The target is the large ribosomal subunit protein bL21 from Clostridia.

Target sequence: MYAVVVTGGKQYKVQEGDTLYIEKLNAEPGQKVELTEVLLVEKDGQVKVGTPKVEGAKIVLDVVRHGKGQKIIVFKYKPKKNYRRKKGHRQPFTQVVVEKIEA

Starting nanobody (VHH), numbered sequentially along the chain: EVKLVESGGGLVQPGGSLRLSCAASGFTFSVYSMGWYRQTPGKQRDLVADIDKGGTTNYGDSVKGRFTISRDNTKNTVYLQMNSLKPEDTAVYYCARIVKYPGYIPSYWGQGTQVTVSS

The two are predicted to dock like this:
Amino acid sequence: MYAVVVTGGKQYKVQEGDTLYIEKLNAEPGQKVELTEVLLVEKDGQVKVGTPKVEGAKIVLDVVRHGKGQKIIVFKYKPKKNYRRKKGHRQPFTQVVVEKIEA
Amino acid sequence: EVKLVESGGGLVQPGGSLRLSCAASGFTFSVYSMGWYRQTPGKQRDLVADIDKGGTTNYGDSVKGRFTISRDNTKNTVYLQMNSLKPEDTAVYYCARIVKYPGYIPSYWGQGTQVTVSS
Repeated sequence: MYAVVVTGGKQYKVQEGDTLYIEKLNAEPGQKVELTEVLLVEKDGQVKVGTPKVEGAKIVLDVVRHGKGQKIIVFKYKPKKNYRRKKGHRQPFTQVVVEKIEA
Repeated sequence: EVKLVESGGGLVQPGGSLRLSCAASGFTFSVYSMGWYRQTPGKQRDLVADIDKGGTTNYGDSVKGRFTISRDNTKNTVYLQMNSLKPEDTAVYYCARIVKYPGYIPSYWGQGTQVTVSS
């Protein structure tokens, strides 16, 4: 059983028990968040496709923590071998667990 | 609210056995990994055993072959069967809910149950 859900303007293919790193939610760790913009649900080989969303479907998320992407300090070596400069992305995220898919 | 309640600790002679239980509530038990940790005074909590949602187990080296972790998703309970107990197993045992992320220790713990192995 899996679903495709939209949150933070992005689509996620999810199964119960998945850990996701999504756009930051306004919720405290330990709280539940329900997502209702469910585009598709697959169960026992049968697929429900939303028009535009699957009616009555929802995804229950358990909020684990909030964080930011790790800043990666990148430096160039000369005359050392090639080293790529890479800037860290410090984008806010929420780590969640998919506790339940209701369809 | 996430709640973890340990029970089954006590005083036992060397070579004896105990079975610890951890009753879980406030979350969907079947989708999380669970574990047992132990702590002696002045030391950090050490992993004893963990079990993932699929039933795959992992053990600390000092307890392999003597301890068995198991879970019952219908009762929202994780167990630790402790056999061939040694004085070195004396500690407070904690149940934990585990969600993997880098560099982080489980933040949901029970209150702990004391296990004392002494003659």

Nothing here is measured in a lab: the structures are computed, and each effect is judged by how a prediction model rates the interface.

## Mutant 1: Position 108

Q: The starting binder has no reliable modelled pose, so its contacts are unknown. What does Tyr108→Asp do in its CDR3 loop?

A: Predicted affinity decreases. An aromatic ring gives way to a short acidic side chain, but the pose stays uncertain and offers no explanation. The start remains the working design.

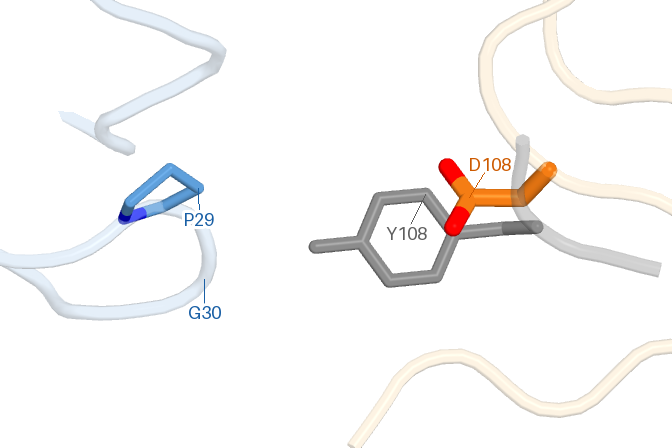
Tyr108→Asp, with the old side chain in gray, the new one in orange, and target residues Pro29 and Gly30 in blue. Here and below, any dashes link polar atoms that lie close in one sampled model; some don't hold up in repeat predictions, and the text doesn't count them.

## Mutant 2: Positions 31 and 32

Q: What about Val31→Leu/Tyr32→Phe, at two CDR1 residues with no known partners?

A: The pair is predicted to be harmful and is dropped. Both substitutions make the loop more hydrophobic, yet no dependable pose emerges.

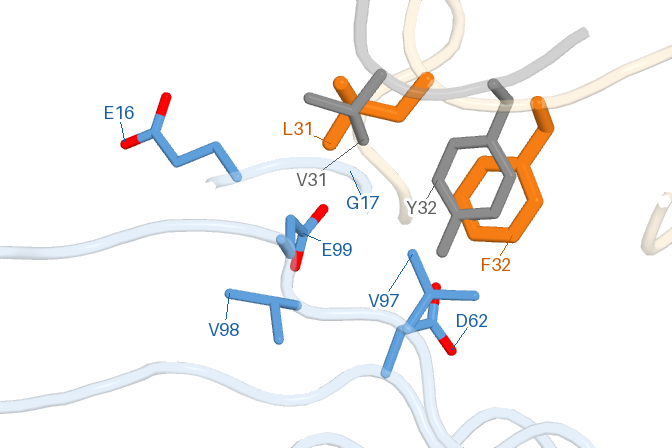
Val31→Leu/Tyr32→Phe with target Glu16, Gly17, Asp62 and Val97 to Glu99.

## Mutant 3: Positions 28 and 32

Q: Still without contacts to go on, how does CDR1 take Thr28→Lys/Tyr32→Met?

A: Predicted affinity falls, so neither is kept. The loop gains two flexible side chains, one positively charged, and the binder's placement remains unresolved.

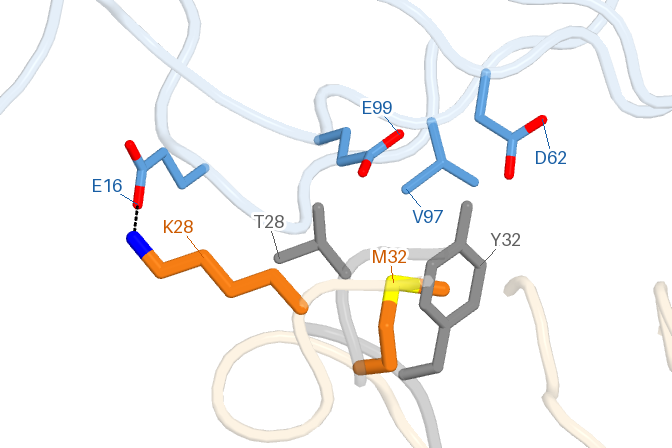
Thr28→Lys/Tyr32→Met with target Glu16, Asp62, Val97 and Glu99.

## Mutant 4: Position 32

Q: Tyr32→Phe removes only a hydroxyl from the binder. What does it do alone?

A: In the starting background, it is predicted to be harmful, and Tyr32 stays. Neither pose is certain enough to show what the hydroxyl contributes.

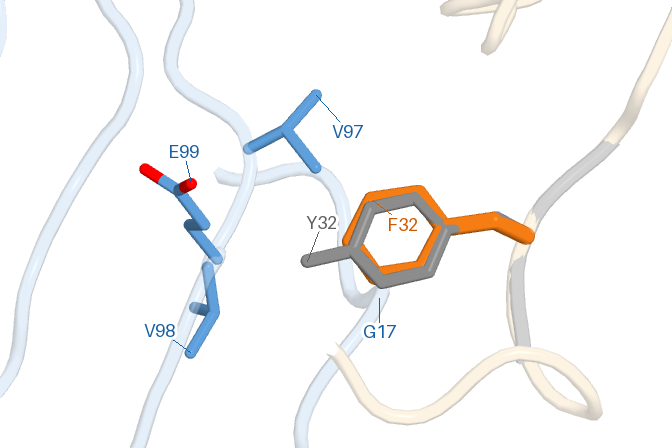
Tyr32→Phe, with the old binder laid onto the new pose beside target Gly17 and Val97 to Glu99.

## Mutant 5: Positions 28, 32 and 101

Q: Thr28→Val/Tyr32→Phe/Tyr101→Asp strips two hydroxyls from CDR1 and puts an acid in CDR3, all at sites with unknown contacts. What follows?

A: A decrease in predicted affinity, again with no trustworthy pose to interpret. The working design is unchanged.

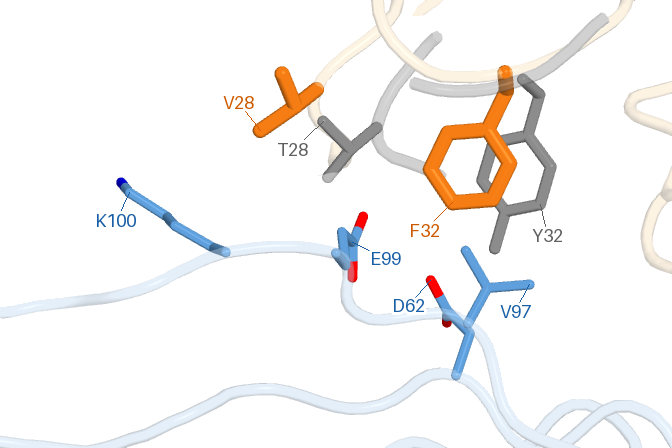
Thr28→Val/Tyr32→Phe with target Asp62, Val97, Glu99 and Lys100.

## Mutant 6: Position 100

Q: The binder's Lys100, in CDR3, has no established partner. How does the charge reversal Lys100→Glu fare?

A: It lowers predicted affinity and is discarded. The pose is too uncertain to blame any particular charge pair.

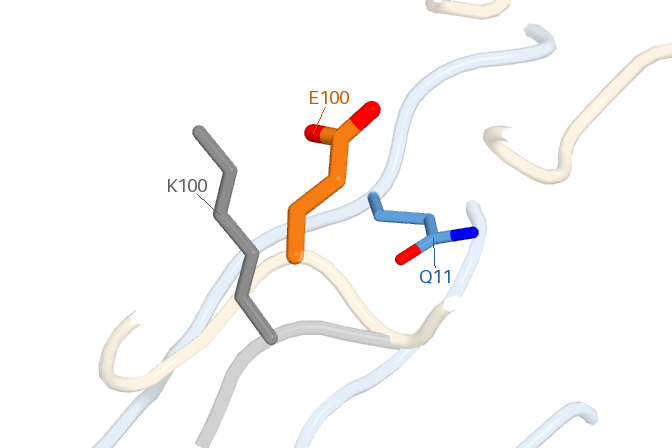
Lys100→Glu, with the old binder laid onto the new pose beside target Gln11.

## Mutant 7: Positions 28, 31 and 101

Q: What happens when the starting binder, its contacts still undefined, takes Thr28→Val/Val31→Leu/Tyr101→Asp?

A: Predicted affinity increases, and this becomes the working design. A credible pose appears, with Val28 against target Glu99 and Leu31 against target Gly17 and Glu99. Asp101 forms backbone hydrogen bonds with target Tyr21 and Gln95 and also rests on Tyr21.

Footholds in both CDR1 and CDR3 may be what settles the binder. Each substitution has already appeared in a losing mutant, so the credit belongs to the combination.

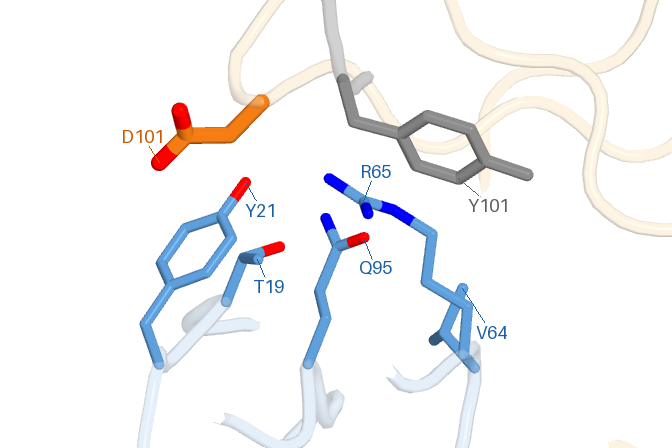
Tyr101→Asp with target Thr19, Tyr21, Val64, Arg65 and Gln95.

## Mutant 8: Position 101

Q: Asp101 now engages target Tyr21 and Gln95. What is the effect of Asp101→Met?

A: Predicted affinity drops sharply, so Asp101 stays. The model can no longer place the binder reliably, suggesting that this site suits a short, charged side chain much better than a long, greasy one.

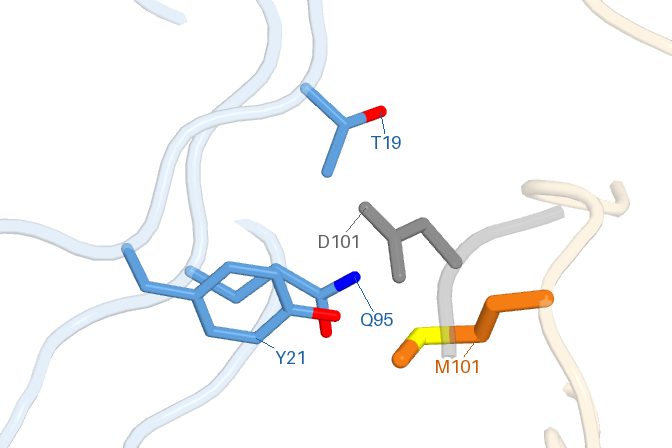
Asp101→Met, laid onto the earlier pose with target Thr19, Tyr21 and Gln95.

## Mutant 9: Positions 26, 32 and 97

Q: In CDR1, Gly26 has a backbone hydrogen bond to target Lys32, while Tyr32 touches target Val97 and hydrogen-bonds to Glu99. CDR3's Arg97 forms a salt bridge with target Asp62, close to the like-charged Lys32. What comes of Gly26→Val/Tyr32→Trp/Arg97→Lys?

A: The trio is predicted to be very harmful and is rejected. The pose becomes uncertain. Extra bulk in CDR1 or a shorter reach toward Asp62 could be responsible, but these cannot be separated.

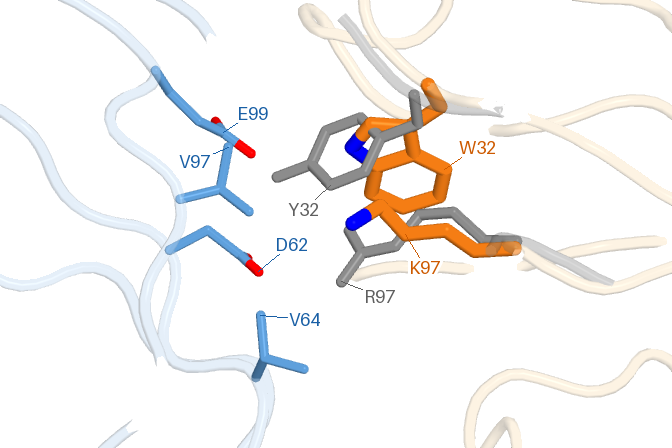
Tyr32→Trp/Arg97→Lys, laid onto the earlier pose with target Asp62, Val64, Val97 and Glu99.

## Mutant 10: Position 102

Q: Pro102 in CDR3 leans on target Tyr21. What does Pro102→Trp do?

A: Predicted affinity is about the same, and the working design keeps its proline. Tryptophan reaches target Lys71, Ile72 and Ile73, but Asp101 loses its backbone hydrogen bonds to target Tyr21 and Gln95. Gain and loss may simply cancel.

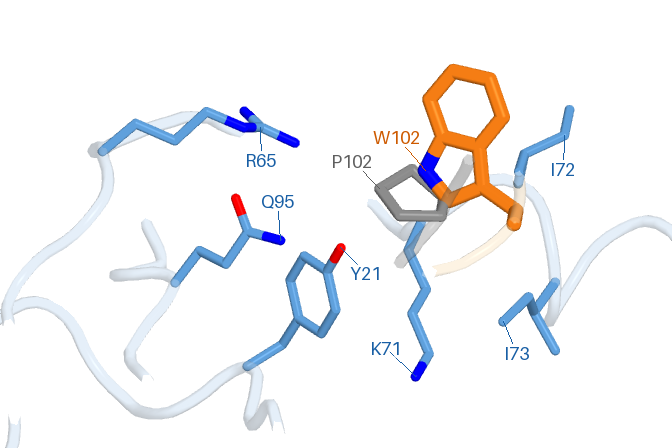
Pro102→Trp with target Tyr21, Arg65, Lys71 to Ile73 and Gln95.

## Mutant 11: Positions 26 and 32

Q: With Gly26 bonded to target Lys32, and the binder's Tyr32 on target Val97 and Glu99, how does Gly26→Asp/Tyr32→Phe turn out?

A: It is predicted to be helpful, and both substitutions carry forward. The pose shifts. Asp26 keeps the backbone hydrogen bond, while Phe32 leaves Glu99 and sits against target Val64 and Val97. The binder's framework Val2 now meets target Gly30, backbone bonding to backbone. Leu31 also loses Glu99, and the binder's Arg97 no longer crowds target Lys32.

An acid near lysine and a nonpolar ring on valines both make chemical sense. Since Tyr32→Phe alone lowers predicted affinity in mutant 4, either Asp26 drives this gain or phenylalanine depends on its context.

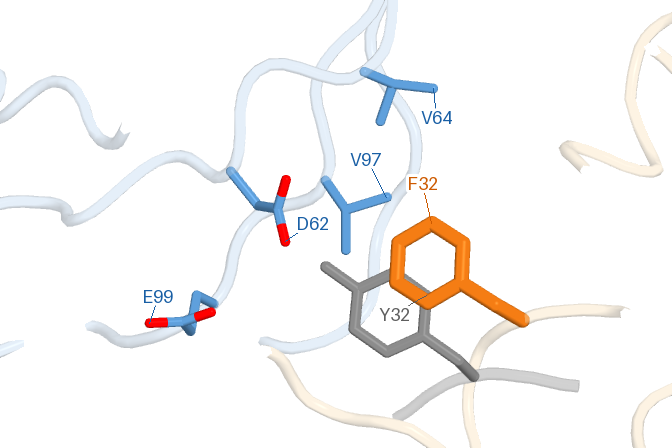
Tyr32→Phe with target Asp62, Val64, Val97 and Glu99.

## Mutant 12: Positions 31 and 56

Q: Leu31 touches only target Gly17, and Thr56 in CDR2 has no consistent partner. What about Leu31→Phe/Thr56→Ser?

A: Predicted affinity rises, and both join the working design. Phe31 spreads across target Glu16, Gly17, Val97 and Glu99, though neighboring Phe32 loses target Val64. Ser56 makes no lasting contact either, so the broader ring is the likelier cause, although it is not tested alone.

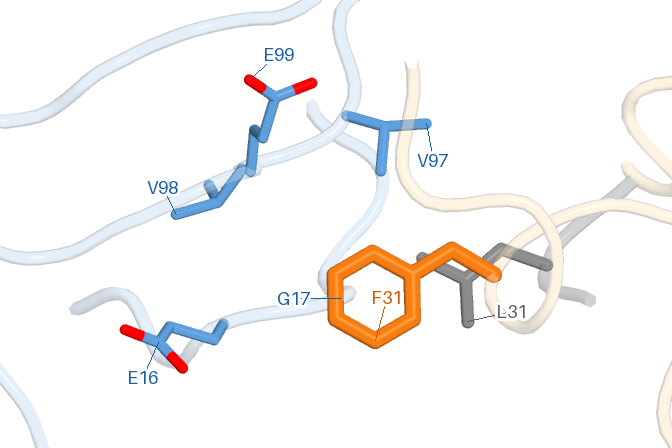
Leu31→Phe with target Glu16, Gly17 and Val97 to Glu99.

## Mutant 13: Positions 31 and 102

Q: The patch under Phe31 includes target Glu16 and Glu99, while Pro102 now just grazes target Tyr21, Arg65 and Gln95. What does Phe31→Lys/Pro102→Thr bring?

A: A large decrease in predicted affinity, so neither is adopted. No reliable pose survives. Lysine might seem to suit the glutamates, but it may not replace the ring's flat packing surface, and losing proline could also loosen CDR3.

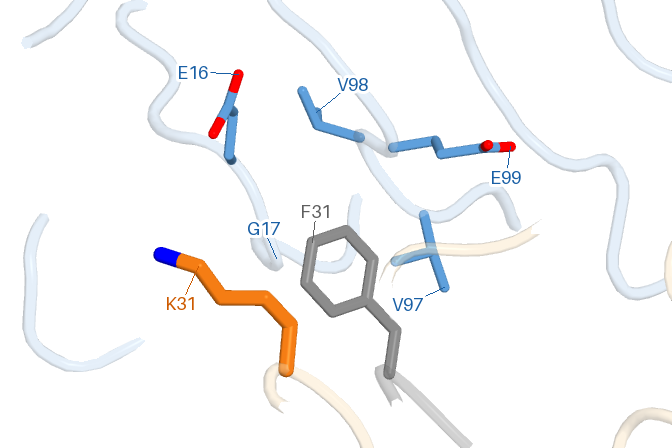
Phe31→Lys with target Glu16, Gly17 and Val97 to Glu99.

## Mutant 14: Position 32

Q: Phe32 rests on target Val97. How does Phe32→His compare?

A: This substitution is predicted to be helpful and is kept. His32 still touches Val97. Elsewhere, the binder's Ser107 gains target Pro29, its Val99 loses target Val64, and its Arg97 again approaches target Lys32. A smaller, more polar ring may fit better, but these mixed changes do not clearly explain the gain.

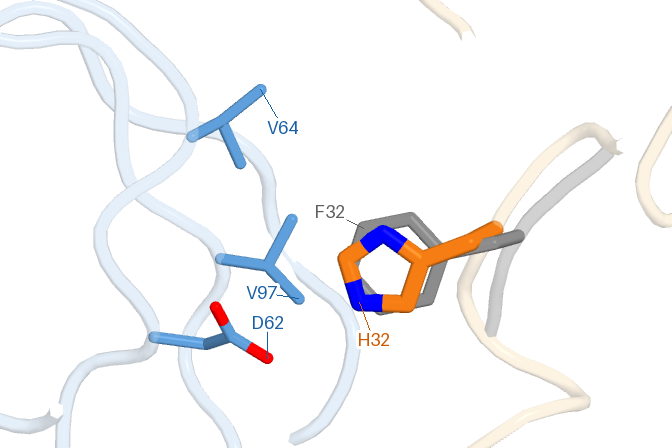
Phe32→His with target Asp62, Val64 and Val97.

## Mutant 15: Positions 28 and 32

Q: Val28 lies against target Glu99 and shares a backbone hydrogen bond with it, while His32 contacts target Val97. What if Val28→Thr/His32→Tyr restores the starting residues?

A: Predicted affinity decreases steeply, and the working design stands. Thr28 and Tyr32 keep the packing and hydrogen-bond to target Glu99 and Asp62, respectively. Val99 regains target Val64, and Asp101 recovers its backbone bonds to target Tyr21 and Gln95.

However, target Arg65 loses both a salt bridge with the binder's Asp101 and contact with its Tyr104. That grip may matter more than the added hydrogen bonds, though neither substitution can be blamed alone.

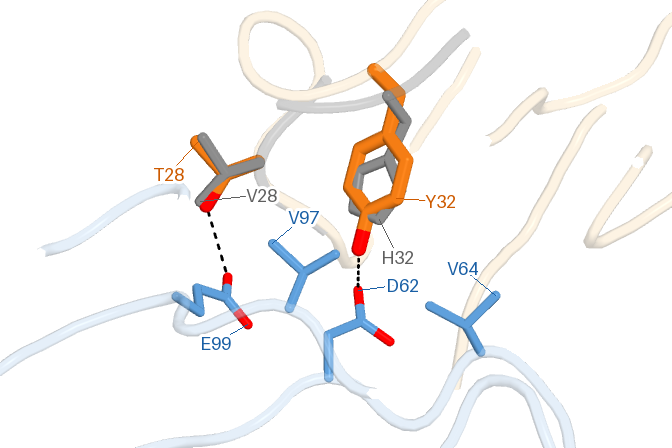
Val28→Thr/His32→Tyr with target Asp62, Val64, Val97 and Glu99.

## Mutant 16: Positions 99 and 104

Q: In CDR3, Val99 contacts target Arg65 and Gln95, and Tyr104 also lies against Arg65. What results from Val99→Gln/Tyr104→Glu?

A: The pair is predicted to be strongly harmful and is dropped. The pose is no longer dependable. Glutamate could in principle pair with arginine, but Arg65 seems to favor the packing that valine and an aromatic ring supply.

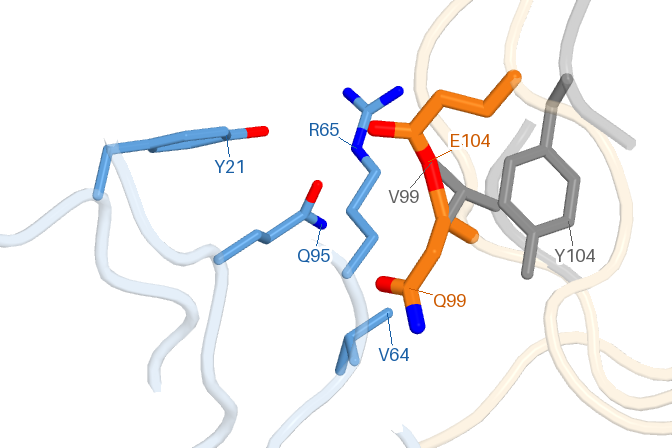
Val99→Gln/Tyr104→Glu, laid onto the earlier pose with target Tyr21, Val64, Arg65 and Gln95.

## What this target wants

The best design is mutant 14, carrying Gly26→Asp/Thr28→Val/Val31→Phe/Tyr32→His/Thr56→Ser/Tyr101→Asp. Its predicted affinity is far above the start's, although the modelled interface is only moderately confident.

Final sequence: EVKLVESGGGLVQPGGSLRLSCAASDFVFSFHSMGWYRQTPGKQRDLVADIDKGGSTNYGDSVKGRFTISRDNTKNTVYLQMNSLKPEDTAVYYCARIVKDPGYIPSYWGQGTQVTVSS

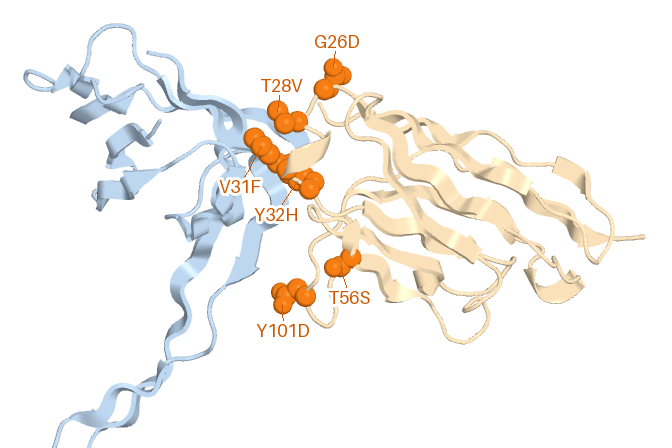
The final complex, with the target in pale blue, the binder in pale orange and side chains that differ from the start as orange spheres.

In CDR1, the predictions favor a compact valine at 28 against target Glu99, a broad aromatic at 31 over target Glu16, Gly17, Val97 and Glu99, and histidine at 32 on target Val97. Asp26 holds target Lys32 through a backbone hydrogen bond, while framework Glu1 and Val2 meet target Gln31 and Gly30.

In CDR3, they favor surrounding target Arg65 with a small hydrophobic residue at 99, a short acid at 101 and an aromatic at 104. The binder's Arg97 adds a salt bridge to target Asp62 and a hydrogen bond to the backbone of target Val63, and its Ser107 touches target Pro29.

The predictions argue against methionine at 101, restoring Thr28 and Tyr32 together, and enlarging 26 and 32 while replacing Arg97. They also discourage trading the rings at 31 or 104 for seemingly complementary charges, though each trade is tested only alongside another substitution.